Interface mutations in a minibinder against a bacterial MABP domain-containing protein

A phenylalanine in the C-terminal tail of the target, a bacterial MABP domain-containing protein, marks one end of the site examined here. Beside it runs a target strand that pairs with the fourth strand of an 86-residue minibinder. Nothing was measured experimentally: all structures and binding effects are computational predictions.

Target sequence: MPNSKLAITNFTIQSIGSAGPQYEHGWEFFPTDLNATVRGNYIYCGFQQGTTDPVTEVNFIAYDGAQSAPIPGWEWSPEDLNKGAKGQYIYMYWRRGNGHKPITSMTFLVTSSSTPPQISGYTQVGCDLNKGAGGEYIWAYYSNTAQPFAFKKELFERA

Starting binder sequence: MLKVFASIDEKENRIFLRAYDLDDKSKKPAFYAIFQITGDDVSPYSLRVRKSSKEILEELLKGIKELKLTEEQIKKLRKILESILQ

Predicted structure:
């Protein structure tokens, strides 16, 4: 049985009409609604953890128009993270290997700051997830060194 | 004038932090965070920063000292808070 360090092995984006992620078999979810500053669907980032073929790179990219395919060499979610808002179209991409370190953790910061702050032990990645929509900014961060989580269930977010 | 709350959910090993600016009539927290504890490590799970100030940082650190955390957990938590609160 493998006892290697746990890392994130997959991502998904769930767009739903009610608050709180709809837990599906085999998926955990970060608690932040990525569409928190506008009306529309709630958008949650889900993940899986394991020791085999971990995700090593992640990005969030904004476009003026909707995208119908991933960037060559990247996996993606086809869900626009800015869905139902006036802003740009924003998509999550990830890939594996390429000599990069496994991603062990992610977090999202909802803030009034147009400049993402540094978070010790984390690397800021991608664009503002509310780009062009107004309201608060949402910044994504990943870590290659934070210990993996052993999630059983999403915690209540008390924002 | 600030009012801060710091607590641990020992069942799920999570730290909850909130700061309210009592001069802000919105009643929304100026700062809200949930951290996951895993051994000696602490990781940000959910973060919302509506206001960033040295006073918020100082008051949160006072509240954190009242919690049953190891020295290493406090050190890691402090580093993260210092990086996001100026």
């Amino acid at each position: 049985m493998p006892n290697s360090k746990l890392a994130i092995t997959n991502f998904t984006i769930q767009s739903i009409g009610s608050a709180g992620p709809q837990y599906e078999h085999g998926w955990e979810f970060f608690p932040t609604d990525l569409n928190a500053t506008v009306r529309g669907n709630y958008i949650y980032c889900g993940f899986q953890q394991g020791t085999t073929d971990p995700v090593t790179e992640v990005n969030f990219i904004a476009y003026d128009g909707a995208q119908s395919a991933p960037i060559p060499g990247w996996e993606w979610s086809p869900e626009d993270l800015n869905k139902g808002a006036k802003g740009q179209y924003i998509y999550m991409y990830w890939r594996r290997g390429n000599g990069h370190k496994p991603i062990t953790s992610m977090t999202f910061l909802v803030t009034s700051s147009s400049t993402p702050p540094q978070i010790s032990g984390y690397t800021q990645v991608g664009c503002d997830l509310n780009k062009g929509a107004g309201g608060e900014y949402i910044w994504a961060y990943y870590s290659n060194t934070a210990q993996p989580f052993a999630f059983k269930k999403e915690l209540f977010e008390r924002a | 004038m600030l009012k801060v709350f710091a607590s641990i959910d020992e069942k799920e090993n999570r730290i909850f932090l909130r700061a309210y600016d009592l001069d802000d009539k919105s009643k929304k927290p100026a700062f809200y965070a949930i951290f996951q504890i895993t051994g000696d490590d602490v990781s940000p799970y959910s973060l919302r920063v509506r206001k960033s100030s040295k006073e918020i940082l100082e008051e949160l650190l006072k509240g954190i000292k009242e919690l049953k955390l190891t020295e290493e957990q406090i050190k890691k938590l402090r580093k993260i808070l210092e990086s996001i609160l100026q």

In the starting model, binder L47 and V49 form backbone hydrogen bonds with target V110, and binder Y45 rests against target P31, F151 and L155. Binder R48 and R50 form salt bridges with target E136, while the binder's second helix meets target I119. Each step mutates the working design, meaning the best design so far, and is compared with it.

Step 1. For S43K, the predicted binding verdict is neutral. Binder S43, on strand 4, only grazes target Y122, A146 and Q147. The longer lysine lies against A146, Q147 and F149 and hydrogen-bonds to the Q147 backbone. These added contacts bring no evident benefit, and serine stays.

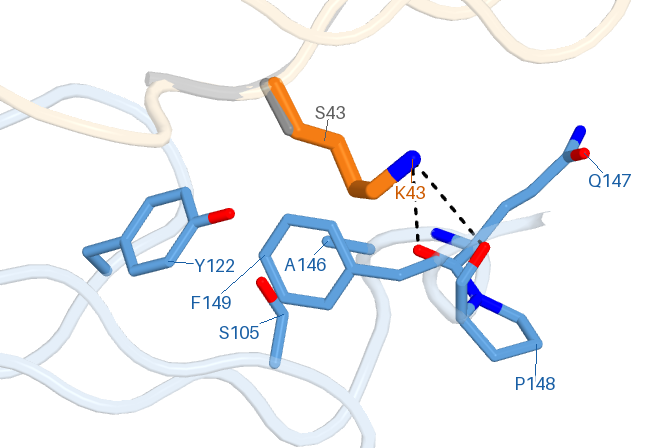
Binder S43K near target A146, Q147 and F149, with the old side chain gray, the new one orange and target residues blue. Each close-up shows one of several predicted models, with close polar atoms joined by dashes; the text follows the consensus of the predictions, so the two can differ.

Step 2. Following S46H and L47F, the complex shows impaired predicted binding. In the working design, binder S46 lightly touches target P31, T32 and T107, and binder L47 sits against target L109. The variant cannot be placed reliably on the target. Two bulkier side chains may obstruct strand pairing, but their effects are not separable. Neither is kept.

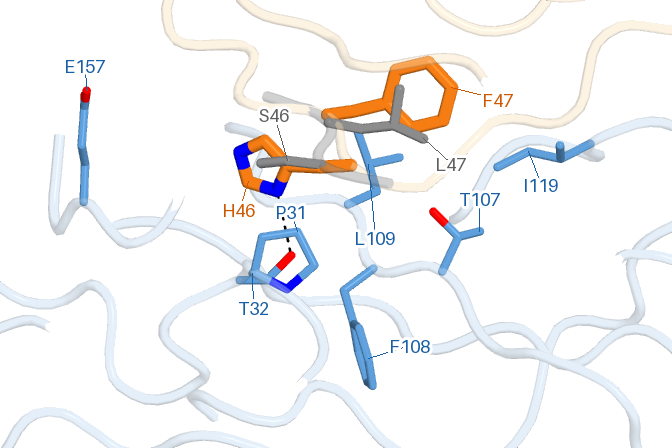
Binder S46H and L47F with target P31, T32, T107 and L109.

Step 3. The computed binding verdict on Y45F is a large improvement. This strand 4 ring keeps target P31 and F151, leaves L155, and gains F30, F47 and F149. Removing the hydroxyl probably lets it settle into this nonpolar cluster. Nearby, binder S43 and S46 gain hydrogen bonds to target Q147 and T32, respectively, although binder D41 and S83 lose contacts. F45 is carried forward.

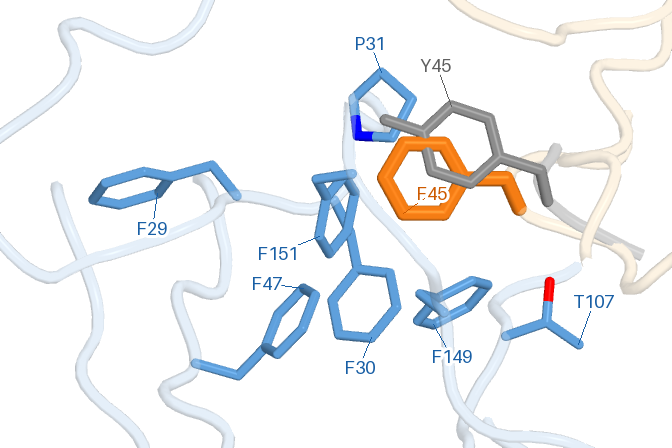
Binder Y45F among target F30, P31, F47, F149 and F151.

Step 4. Benchmarked against the working design, the S46A variant ranks higher for predicted binding. Alanine keeps the contact with target P31 but gives up serine's hydrogen bond to target T32. That bond may not repay the cost of stripping water from the hydroxyl. A46 joins the working design.

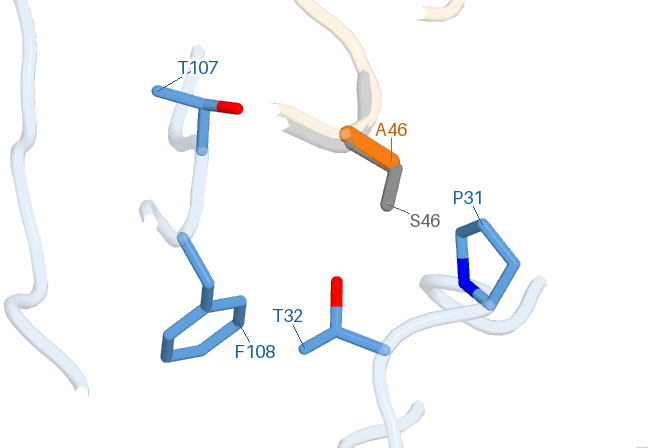
Binder S46A beside target P31 and T32.

Step 5. Under the reversion F45Y, modelled binding is worse. Tyrosine hydrogen-bonds to the backbone of target F29 and still touches F30, P31 and F149, but loses F47 and F151. As in step 3, the cluster appears to prefer a wholly nonpolar ring. F45 is retained.

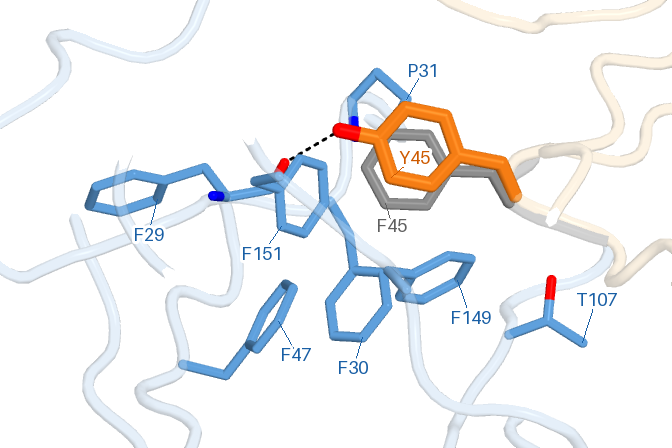
Binder F45Y with target F29, F30, F47, F149 and F151.

Step 6. For L47V, the predicted verdict is strongly unfavorable. Both residues touch target L109 and pair with the backbone of target F108 and V110, so their own contacts do not explain the drop. Elsewhere, binder V49 loses target L109 and binder Q36 loses its bond to target A150, suggesting that the shorter, beta-branched residue alters the wider fit. Leucine stays.

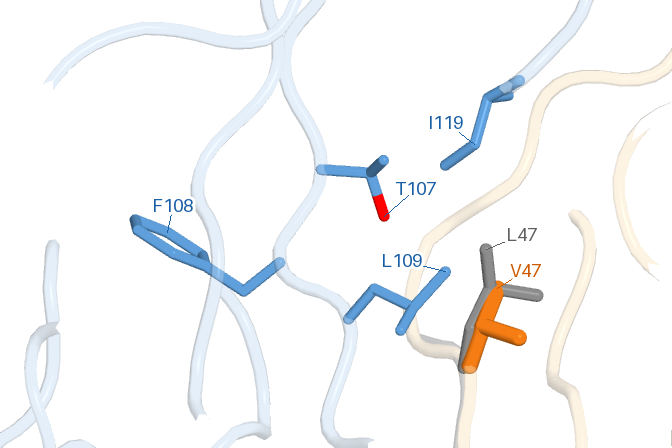
Binder L47V near target F108, L109 and I119.

Step 7. Following S43A, the complex is expected to bind less well. By now serine hydrogen-bonds to the backbone of target Q147 and touches target F149, whereas alanine makes only glancing contacts. Binder F45 also loses target F151. The serine hydroxyl may help hold the target's tail in place, and it is kept.

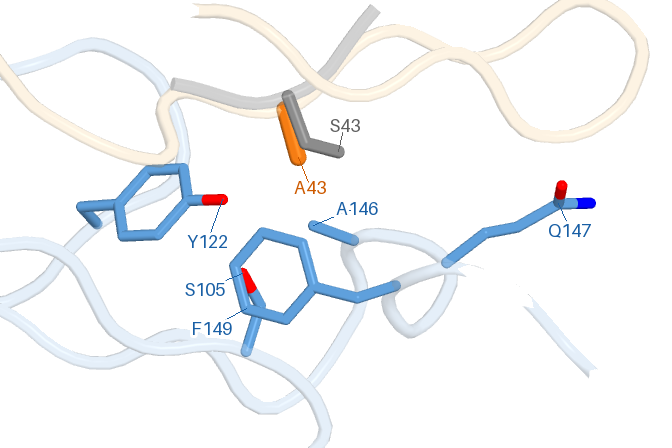
Binder S43A with target S105, Y122, Q147 and F149.

Step 8. The computed verdict on V49L with E72A is improved binding. At the end of strand 4, leucine preserves the backbone bonds to target V110, T111 and S112 but loses valine's contact with L109. Binder position 72, in helix 2, has no persistent target contact before or after. Binder S83 gains contacts with target I119 and S120, which may contribute. Neither mutation can be credited alone, and both are carried forward.

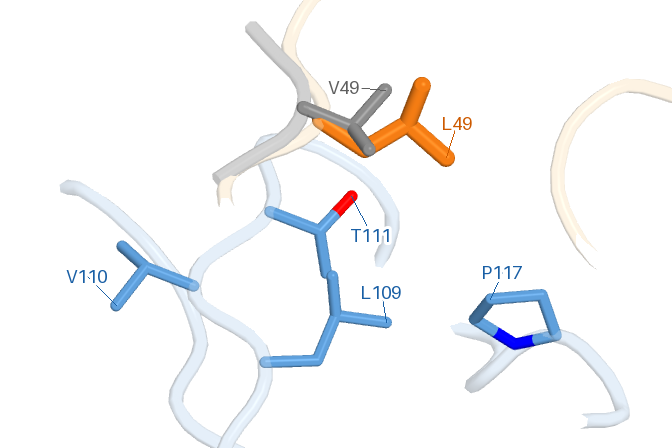
Binder V49L near target L109, V110, T111 and P117.

Step 9. Against the working design, the variant with F45Y and L47E ranks far lower for predicted binding. No reliable bound arrangement emerges. Tyrosine has already fared worse in the aromatic cluster, and glutamate would put a charge where leucine meets the nonpolar target L109, so both plausibly contribute. The pair is discarded.

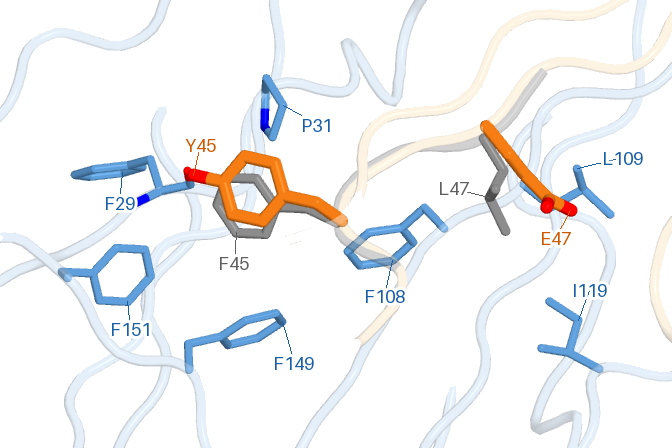
Binder F45Y and L47E, laid onto the earlier design's pose, near target P31, L109, F149 and F151.

Step 10. Under S43Y and I80V, predicted binding is worse. Tyrosine keeps the bond to target Q147 but lies against A146, Q147 and P148 instead of F149, and binder F45 loses target F151. In helix 2, either residue at binder position 80 only brushes target I119 and S120. The new ring may disturb the target's tail, although its effect is not isolated. Both mutations are dropped.

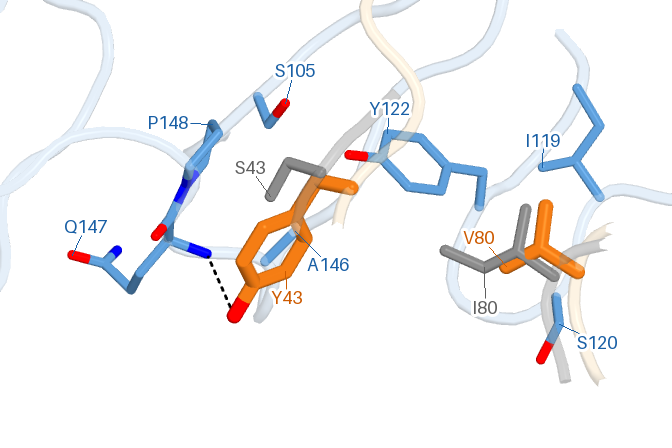
Binder S43Y and I80V with target I119, S120, Q147 and P148.

Step 11. For K79L, the modelled binding verdict is neutral. The helix 2 lysine rests on target S120, which leucine scarcely reaches, while the backbone of binder E10 gains a hydrogen bond to target K152. The lysine contact seems to matter little, and the working design is unchanged.

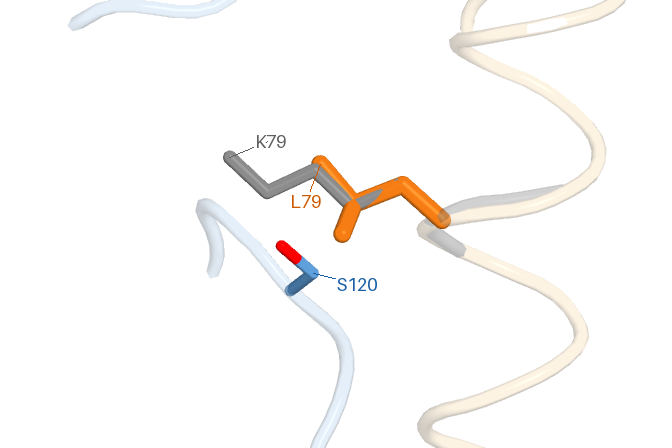
Binder K79L beside target S120.

Step 12. Following P44I, the complex shows greatly impaired predicted binding. Isoleucine retains proline's contacts with target T107 and Y122 and adds a backbone hydrogen bond to Y122. However, binder Q36, T38 and F45 lose their packing against target F151, A150 and F30, respectively. Proline's constrained backbone may shape strand 4 so that these residues fit. P44 stays.

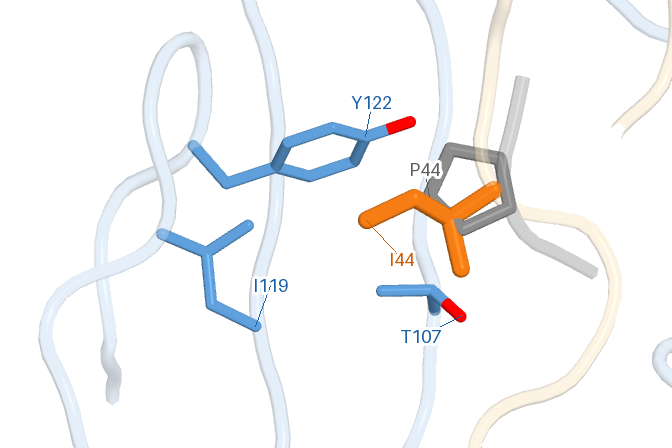
Binder P44I with target T107, I119 and Y122.

Step 13. The computed verdict on K79M with I84L, both in helix 2, is essentially steady binding. Methionine loosens the contact with target S120, while leucine keeps target I119 and adds P117. Binder R50 loses its salt bridge to target E136 without an evident net penalty. Neither mutation is adopted.

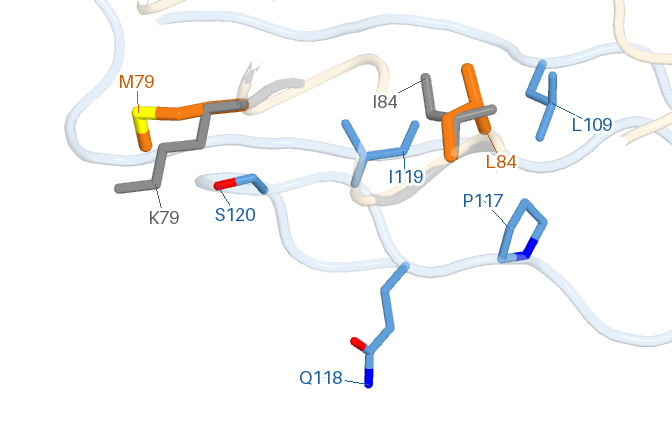
Binder K79M and I84L near target P117, I119 and S120.

Step 14. Compared with the working design, the variant with Q36T and R48A ranks far lower for predicted binding. Binder Q36, on strand 3, touches target F149 and F151 and bonds to the A150 backbone, while binder R48 lies on target V110 and pairs with E136. The variant docks differently, with T36 against target L6 and A48 against target P31. Losing either set of contacts could be responsible, and both original residues stay.

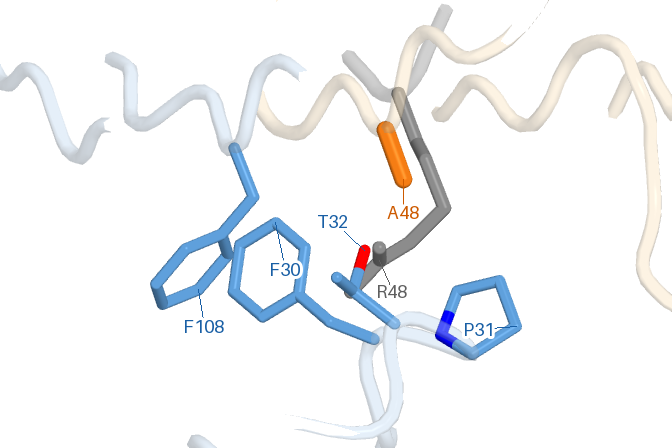
Binder R48A near target F30, P31 and T32, with the old binder laid onto the new pose.

Step 15. Under R50G and I84Q, modelled binding is far worse. In the loop after strand 4, glycine loses arginine's backbone bond to target S112 and its salt bridge with E136. Glutamine leaves target I119 and only skims G20. The binder shifts, and its T38 and S43 lose contacts with the target's tail. A looser loop and the loss of nonpolar packing are both plausible causes. Neither mutation is kept.

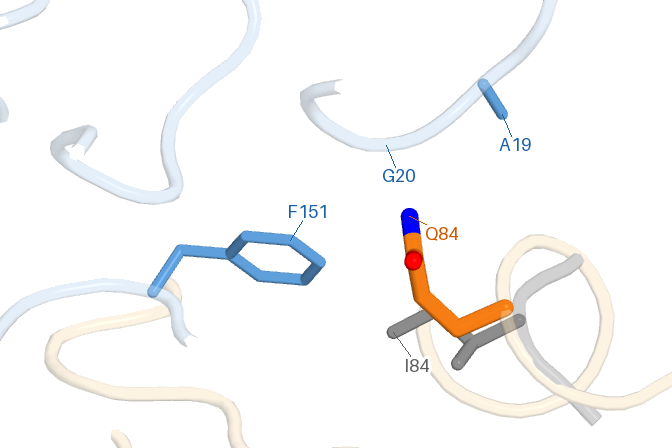
Binder I84Q with target A19, G20 and F151, with the old binder laid onto the new pose.

The best design overall comes from step 8 and carries Y45->F, S46->A, V49->L and E72->A. It ranks far above the starting binder for predicted binding, and its interface is modelled with confidence.

Final binder sequence: MLKVFASIDEKENRIFLRAYDLDDKSKKPAFYAIFQITGDDVSPFALRLRKSSKEILEELLKGIKELKLTEAQIKKLRKILESILQ

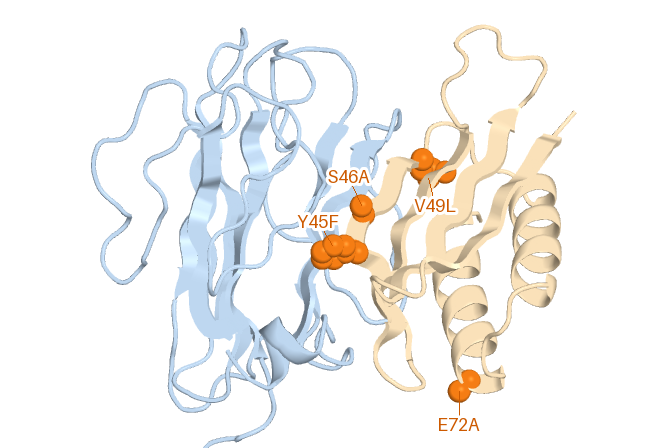
The final complex, with the target pale blue, the binder pale orange and side chains that differ from the start as orange spheres.

Against this target, the predictions favor a binder strand that pairs through positions 47 and 49 with the backbone of target F108, V110 and S112. Its clearest side-chain preference is phenylalanine at 45, seated among target F30, P31, F47, F149 and F151. Around that ring, the favored binder residues are a small hydrogen-bonding serine at 43, proline at 44, alanine at 46 and leucine at 47.

Paired mutations give less direct support for keeping binder Q36 against the target's tail, binder R48 and R50 near target E136, and a nonpolar residue at 84 against target I119. Binder position 79 appears tolerant. The predictions disfavor tyrosine at 45, alanine at 43, isoleucine at 44 and valine at 47, and probably also added bulk at 43, 46 or 47 and a negative charge at 47.